Target, a GntR family transcriptional regulator from Thalassospira: MSSSTVAETVYNEIRDDILYGELQPGVKLKLEALRERYSVGVNTLREVLNRLVASGFVFVEGQKGFRVVETSPSNFMELTAMRLLLERDGLAASIKHGDVEWEARVAAAHHKLAAVEKQMLNQDSRDLTVRWSQYDREFHQALISACGSNLHMRLHHEIFDQFRRYVVIELKTHGFRAQEIIDEHREICELSLARDLDGAIAKLTDHIETYRRRSQH

Starting design, a 67-residue minibinder: MDLEDLERRYEHLQDLRNALQKYMSSSRFASADSSFREFARNQLNQLEEEQRHIKRLYEAMKRAQRQ

Predicted structure:
């Protein structure tokens, strides 16, 4: 197994532990403890931790090493604002310029998300929750994927990955109860594929802001 | 990839830059975590750099067409 394959596996394991809260917000990431926990060499671990810094899950605390990024209501609001900025602009561009390949990507991403959401109506597990958050990101990425900018897509990916922690916290705390969420994703998909720009943007905006309100007071 | 595509990409990045700068001028952003503010500034720098790259490609292609 190549070191890049090992690095990818360890990256995903640490990321998922952060997402699900087994590596808690604000905790110091001691290199020796991580080497033992994930059975990985120091060079690979440094590579992985630097990728986690770039992804916004971990930050460097001066010369004191690495720490999991904190969660807070203000950070959630900041990430929500960035999501709205990136997704509204990206969806508008995608509806105007997207071709049949874009339509196929949106339909396929929605199909995968809908399948996991159907399972979540009857089941509650870490694996299903983490999978849902991945498919949720992929759906929103697909919607904006015809925007014509790889940088826009990378920015959205980074913001959404930080946002995923809050989604996973909400699901752990309150469960997945929402036929409403399933219906919202379907409606966004249908409006986007119908090229109804105003309808799609309004529904997407309402979807993101309604989630924010349900997750806070 | 042609000049029209480069123009479209440039305009799209300009729109995104304008939106990000508007957010970064808000009081909510001023109150944000220092790590989030640093992240946002880095994203703005990357957008500006990509836009400069597209402009250079556009000018190079325009010179090649005149030759």
């Amino acid at each position: 197994m190549s070191s890049s394959t090992v690095a990818e596996t360890v990256y995903n394991e640490i990321r998922d532990d952060i997402l699900y809260g087994e590596l808690q917000p604000g905790v110091k990431l001691k290199l020796e403890a991580l080497r033992e926990r994930y059975s990985v060499g120091v060079n690979t671990l440094r590579e992985v931790l630097n990728r986690l810094v770039a992804s916004g899950f971990v930050f460097v605390e001066g010369q004191k090493g690495f720490r999991v990024v904190e969660t807070s209501p203000s950070n959630f609001m900041e990430l929500t604002a960035m999501r709205l900025l990136l997704e509204r602009d990206g969806l508008a561009a995608s509806i105007k310029h997207g071709d049949v390949e874009w339509e196929a990507r949106v339909a396929a991403a929605h199909h995968k998300l809908a399948a996991v959401e159907k399972q979540m109506l009857n089941q509650d597990s870490r694996d299903l929750t983490v999978r849902w958050s991945q498919y949720d990101r992929e759906f929103h990425q697909a919607l904006i994927s015809a925007c014509g900018s790889n940088l826009h897509m990378r920015l959205h990916h980074e913001i959404f990955d930080q946002f995923r922690r809050y989604v996973v916290i909400e699901l752990k705390t309150h469960g997945f109860r929402a036929q409403e969420i399933i219906d919202e994703h379907r409606e966004i998909c249908e409006l986007s594929l119908a090229r109804d720009l105003d309808g799609a943007i309004a529904k997407l905006t309402d979807h993101i802001e309604t989630y924010r309100r349900r997750s806070q007071h | 990839m042609d000049l029209e595509d480069l123009e479209r990409r440039y305009e799209h990045l300009q729109d995104l830059r304008n939106a990000l700068q508007k957010y970064m001028s808000s009081s909510r952003f001023a109150s944000a975590d220092s790590s989030f503010r640093e992240f946002a500034r880095n994203q703005l720098n990357q957008l500006e750099e990509e836009q400069r790259h597209i402009k250079r490609l556009y000018e190079a292609m325009k010179r090649a067409q005149r030759q």

The site is a largely helical surface of the target. It has a nonpolar middle, formed by A81, M82, L85, L86, L151, L155 and I159, with polar and charged residues such as E78, D89, H97, H152 and E158 around it. The binder's first helix lays L16, A19, L20 and Y23 against this surface, while its R8 reaches target H97 and its H12 hydrogen-bonds to target D89 and H152. The third helix adds F36, F39, Q43, Q46 and L47, and A32 sits in the loop before it.

All structures and outcomes here come from computation, not from measurement. Each round makes one or two replacements in the running best, which at first is the starting design.

## Round 1: R8L

Predicted affinity for the target after R8L is reduced. In the starting design, R8 on the binder's first helix packs against target H97. The variant yields no reliable model of the complex, so we cannot say what leucine touches. It is shorter than arginine and has no polar end, which may make it a poor partner for a histidine at the edge of the site. The starting design remains the running best.

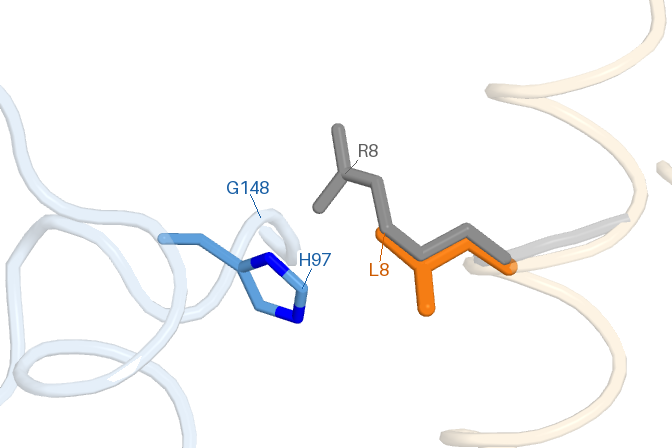
R8L near target H97 and G148, with the variant laid onto the earlier pose and, as in all close-ups, the old side chain gray, the new one orange and target residues blue. In every panel, a dashed line is a polar contact in that particular model; a bond that most other predictions lack is treated as absent in the text.

## Round 2: A19H

Computed against the running best, A19H is strongly positive for binding. Alanine at this first-helix position only packs against target L85. Histidine keeps that contact and also reaches target D89, packing against it and forming a hydrogen bond. The likely explanation is that the ring suits a boundary between two kinds of surface: its flat face can rest on a leucine while a nitrogen donates a hydrogen bond to the neighboring carboxylate. A19H is carried forward.

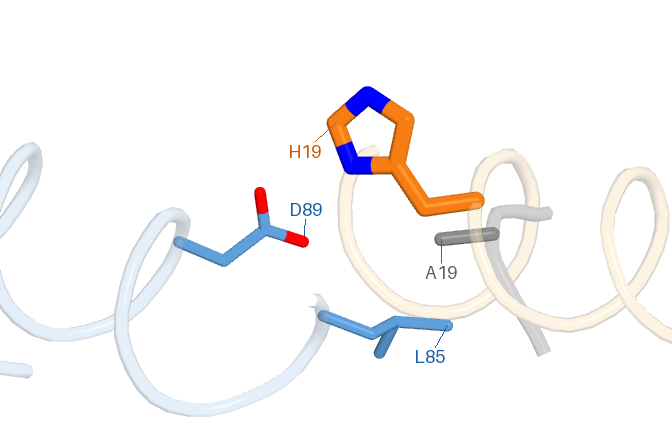
A19H beside target L85 and D89.

## Round 3: R9H and L20A

Together, R9H and L20A are expected to weaken binding greatly. Both lie on the first helix. R9 only grazes target G148, whereas H9 packs against target S149 and hydrogen-bonds to it. L20 lies against target M82 and L85, but A20 loses M82 and hardly reaches L85.

A plausible reading is that a new hydrogen bond at the rim cannot pay for a gap in the nonpolar middle, although the paired test cannot separate the two effects. Neither replacement is kept.

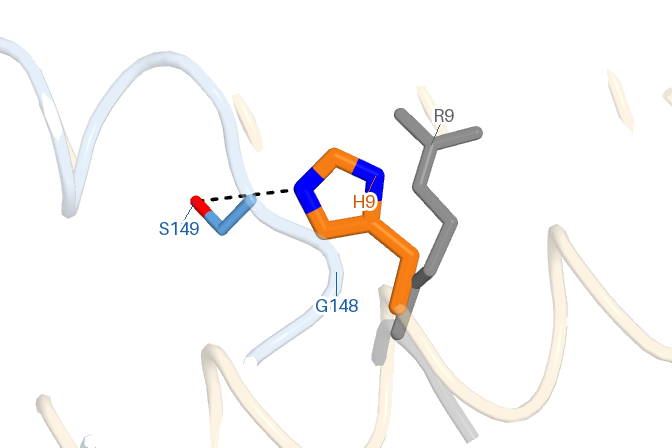
R9H near target G148 and S149.

## Round 4: R8Q

Introducing R8Q is predicted to lower binding to the target sharply. Where arginine packs against target H97, glutamine makes only glancing contact. Binder F39 picks up a contact with target E158, but that does not rescue the variant. Since both nonpolar leucine and polar glutamine do worse here, polarity alone seems insufficient, and arginine's reach or charge may be what counts. R8 stays.

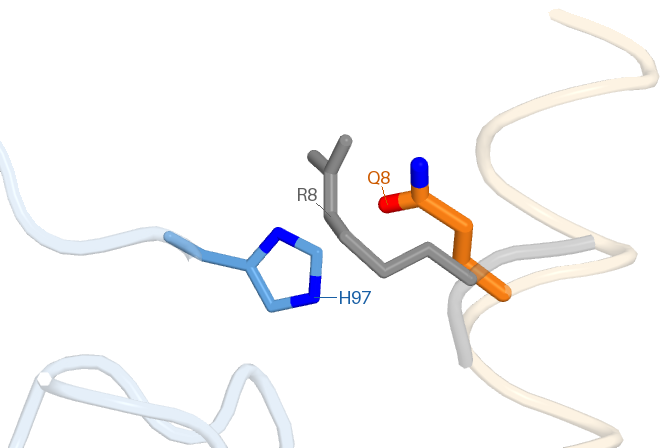
R8Q beside target H97.

## Round 5: F36R

According to the prediction, F36R makes the binder much worse at holding the target. F36, on the third helix, packs against target E78 and M82. Arginine might look like a natural partner for the glutamate, but no dependable pose emerges to show such a pairing. Probably the position needs a broad nonpolar ring over the methionine, which a flexible, charged side chain cannot supply. The replacement is dropped.

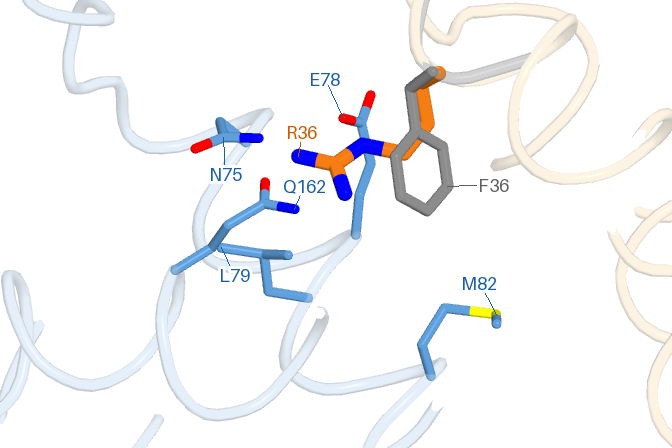
F36R, with the variant laid onto the earlier pose, near target E78, L79 and M82.

## Round 6: Q46E

With Q46E, the modelled binder appears to bind the target about as tightly as before. Q46, on the third helix, packs against target L151. The glutamate instead forms a salt bridge with target R154, and elsewhere binder L16 gains contact with target D89. Salt bridges near the surface often yield little, because both charges must give up some contact with water, and here the gain may simply offset the lost packing. The running best keeps Q46.

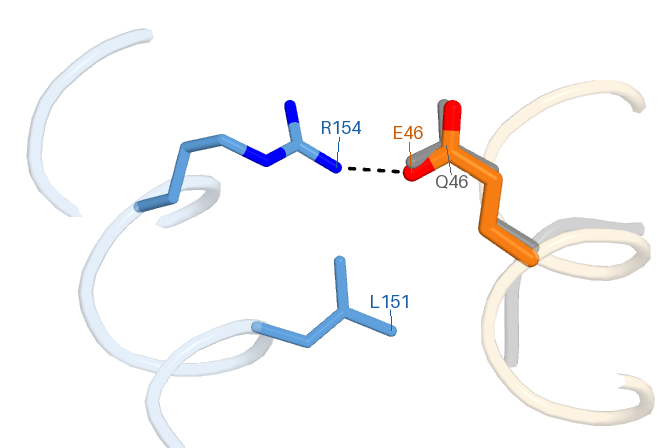
Q46E near target L151 and R154.

## Round 7: L20A and F36Y

Predicted affinity after L20A and F36Y is greatly reduced. In the running best, binder L20 and F36 both rest on target M82, with L20 also touching L85 and F36 touching E78. The variant cannot be placed on the target with confidence. Alanine removes nonpolar bulk and tyrosine adds a hydroxyl that needs a partner, so either could disturb the packing around M82. This is another large drop involving L20A, but again it is not tested alone. Both replacements are discarded.

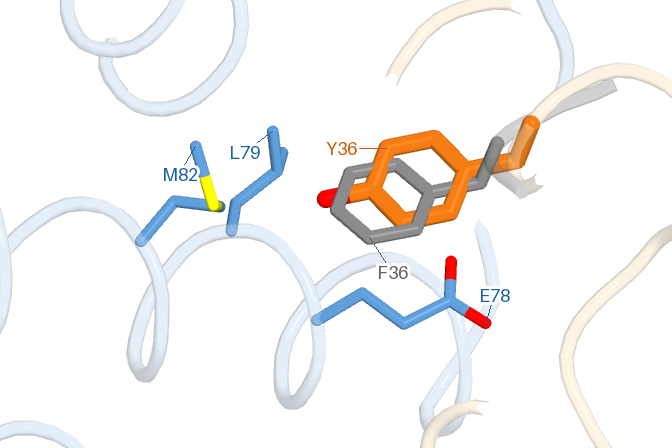
F36Y, with the variant laid onto the earlier pose, near target E78, L79 and M82.

## Round 8: L16R and A32Y

Computed against the running best, the combination of L16R and A32Y is strongly negative for binding. L16, on the first helix, packs against target L86 and H152, and A32, in the loop, sits against target E78. The variant's pose is too uncertain to give new contacts. Arginine would bring a charge into a largely nonpolar spot, while tyrosine would need far more room than alanine. Either could be responsible, and the running best is unchanged.

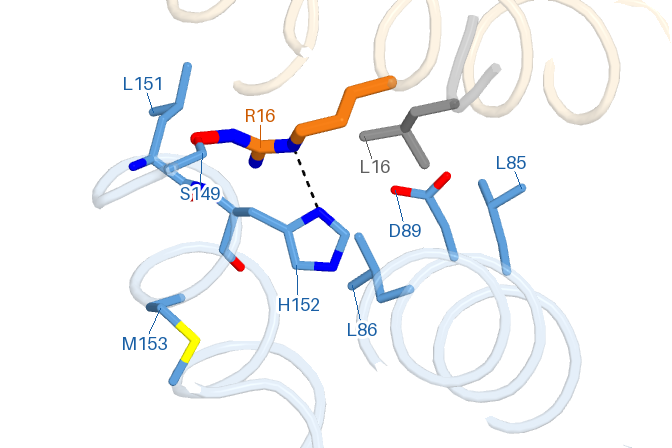
L16R among target residues including L85, L86, D89 and H152.

## Round 9: L16M

L16M is expected to weaken binding by a wide margin. Methionine keeps the contact with target H152 but loses the one with target L86. The two side chains are both nonpolar and similar in size, so the result suggests that shape matters: branched leucine can fill a space that the slender methionine chain does not. L16 is retained.

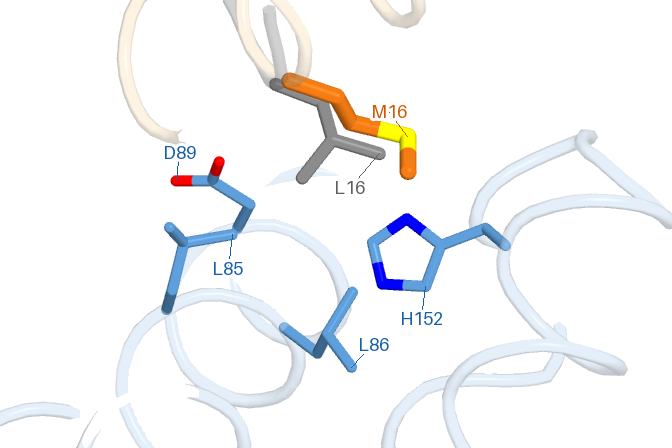
L16M near target L85, L86, D89 and H152.

## Round 10: Y23F and F39L

Introducing Y23F and F39L is predicted to lower binding substantially. Y23, on the first helix, packs against target A81 and M82, while F39, on the third, covers target L155 and I159. No trustworthy pose is found for the variant. One replacement removes a hydroxyl and the other trades a ring for a smaller side chain. Reduced coverage of the nonpolar surface is a reasonable guess, but a role for the hydroxyl cannot be excluded. Neither is adopted.

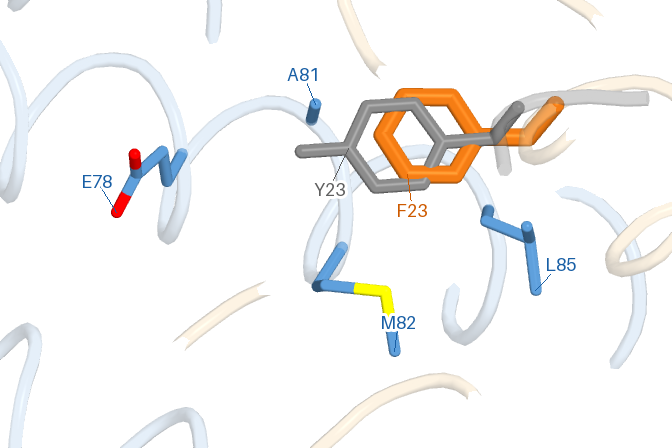
Y23F near target E78, A81, M82 and L85.

## Round 11: F36Y and F39I

According to the prediction, F36Y with F39I leaves the binder far less able to hold the target. The two phenylalanines lie about a turn apart on the third helix, F36 against target E78 and M82, and F39 against target L155 and I159. Once again the model settles on no clear pose. Every variant that alters either ring has fared badly, which suggests that they fit closely, though only position 36 has been changed on its own. Both phenylalanines stay.

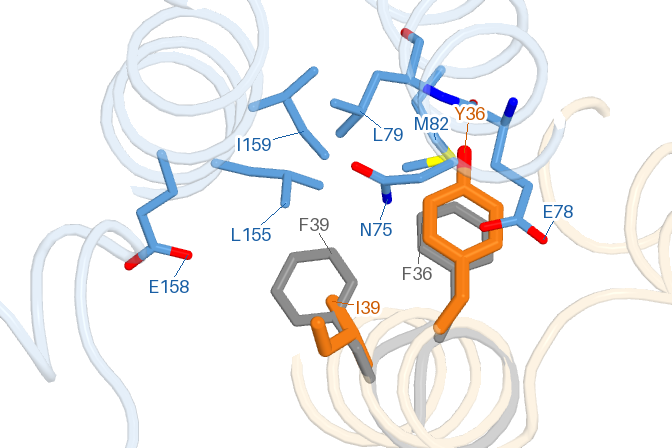
F39I and F36Y, with the variant laid onto the earlier pose, near target residues including E78, M82, L155 and I159.

## Round 12: R9Q and D15I

With R9Q and D15I, the modelled binder appears to bind the target more tightly. The contacts do not explain this: before and after, binder position 9 only brushes target G148, and position 15 only brushes target D89. One possibility is electrostatic, since D15 lies close to the like-charged D89 in the starting design and isoleucine removes that repulsion. Neither first-helix replacement is tested alone, so the credit belongs to the pair, and both are carried forward.

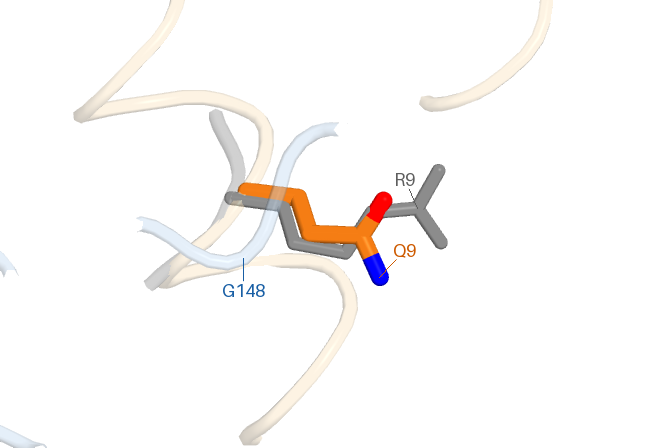
R9Q near target G148.

## Round 13: Q43M

Predicted affinity after Q43M is improved. Glutamine at this third-helix position packs against target L155. Methionine keeps that contact and extends to target M82, so a flexible nonpolar chain now spans two nonpolar residues, probably a better match than a polar amide. Elsewhere, binder R8 gains a hydrogen bond to target H97 and binder L16 gains packing against target D89, which may also contribute. Q43M joins the running best.

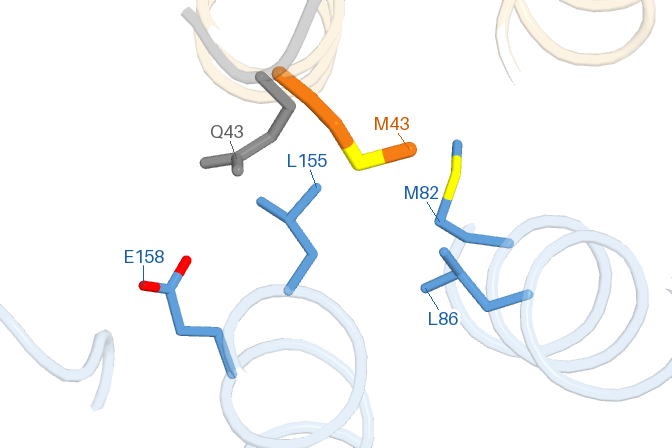
Q43M among target M82, L86, L155 and E158.

## Round 14: R28Q

Computed against the running best, R28Q is essentially flat for binding. R28, on the binder's second helix, packs against target M77. Glutamine only skims target M77, E78 and A81. Giving up that packing and a positive charge makes little difference, which suggests that this peripheral contact carries little of the interface. The running best keeps R28.

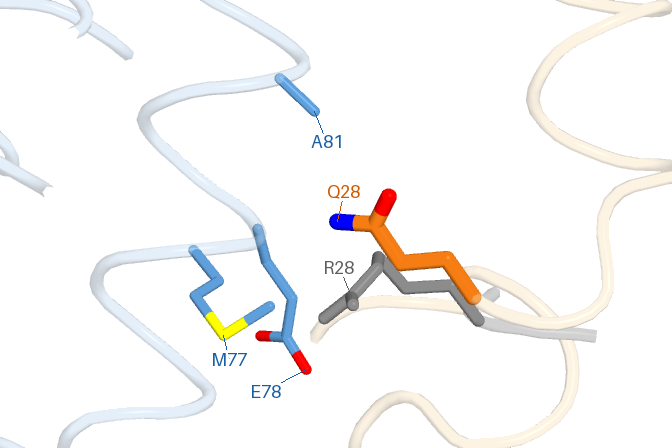
R28Q near target M77, E78 and A81.

## Round 15: L13N

L13N is expected to weaken binding. L13, on the first helix, has only marginal contact with target S149, and asparagine forms a hydrogen bond to that serine. However, binder R8 loses its hydrogen bond to target H97, and binder L16 loses its packing against target L85 and D89. Asparagine is less suited to helices than leucine, so it may unsettle or shift this stretch, costing more than the new bond provides. L13 stays.

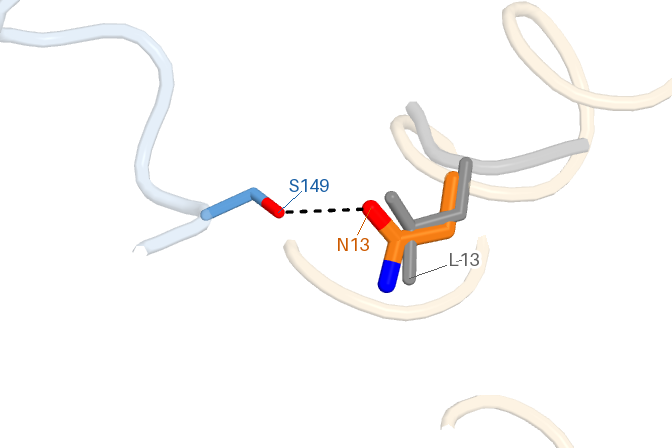
L13N beside target S149.

## Round 16: A32K and M43L

Introducing A32K and M43L is predicted to lower binding severely. In the running best, binder A32 sits against target E78, and binder M43 spans target M82 and L155. The variant has no convincing pose, so there is no evidence that lysine pairs with the glutamate. Lysine may crowd the loop, as tyrosine may have done earlier, or leucine may lack methionine's reach. The pair is set aside without our knowing which matters more.

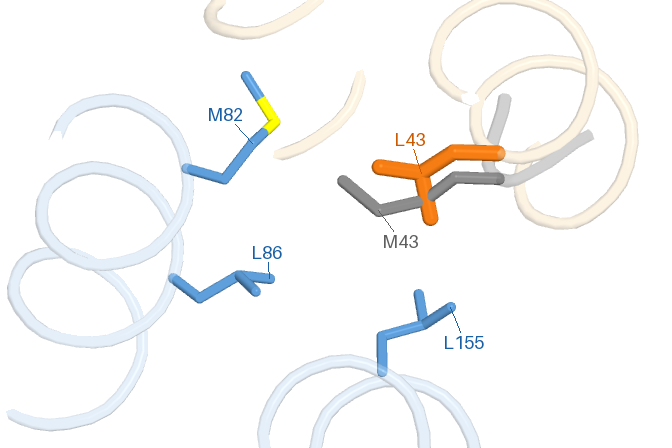
M43L near target M82, L86 and L155.

## Round 17: H19F

According to the prediction, H19F makes the binder much worse at holding the target. Phenylalanine still packs against target L85 but cannot make histidine's hydrogen bond to target D89. Binder H12 picks up a hydrogen bond to D89, while binder M43 loses contact with target M82. Alanine and phenylalanine both touch L85 and both fare far worse than histidine, so the polar link to D89 is the likely advantage, more than ring bulk. H19 is retained.

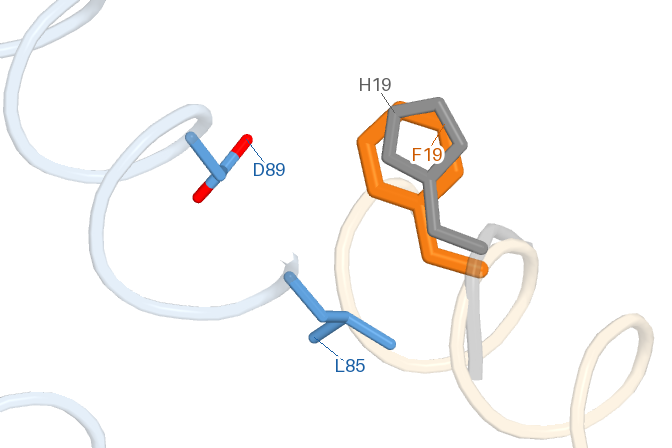
H19F beside target L85 and D89.

## The final design

The best design overall comes from round 13 and carries R9Q, D15I, A19H and Q43M. It is predicted to bind far better than the starting design, and its interface is modelled with confidence.

Final sequence: MDLEDLERQYEHLQILRNHLQKYMSSSRFASADSSFREFARNMLNQLEEEQRHIKRLYEAMKRAQRQ

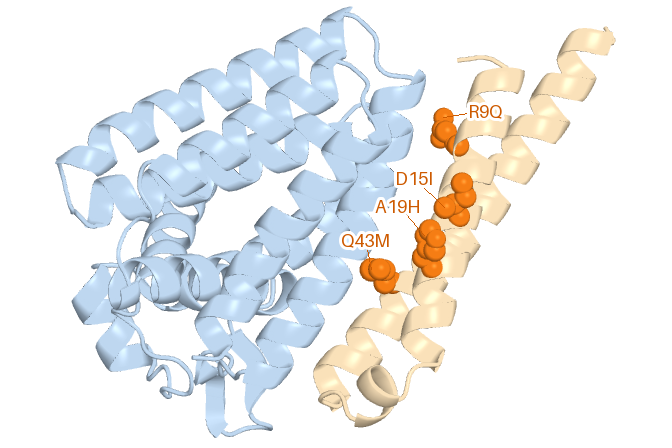
The final complex, with the target pale blue, the binder pale orange and side chains that differ from the start shown as orange spheres.

## What this target wants

The predictions favor close nonpolar packing across target M82, L85, L86, L155 and I159. On the binder, that means branched leucine at 16, phenylalanine at 36 and flexible methionine at 43. Leucine at 20, tyrosine at 23, phenylalanine at 39 and a small residue at 32 also look worth keeping, although they are only ever changed in pairs.

Around this core, the predictions favor histidine at binder position 19 to hydrogen-bond with target D89, and a long arginine at 8 to reach target H97. Binder H12, never varied, adds a hydrogen bond to target H152. Glutamine at 9 and isoleucine at 15 are favored together, possibly because they leave no acid at 15 to repel D89, while positions 28 and 46 tolerate the replacements tried.

The predictions argue against shrinking the core side chains, putting charges among them, or assuming that a similar nonpolar residue will fit equally well. They also discourage trading existing packing for a polar contact at the rim: new bonds to target S149 or R154 never come with a gain in predicted binding.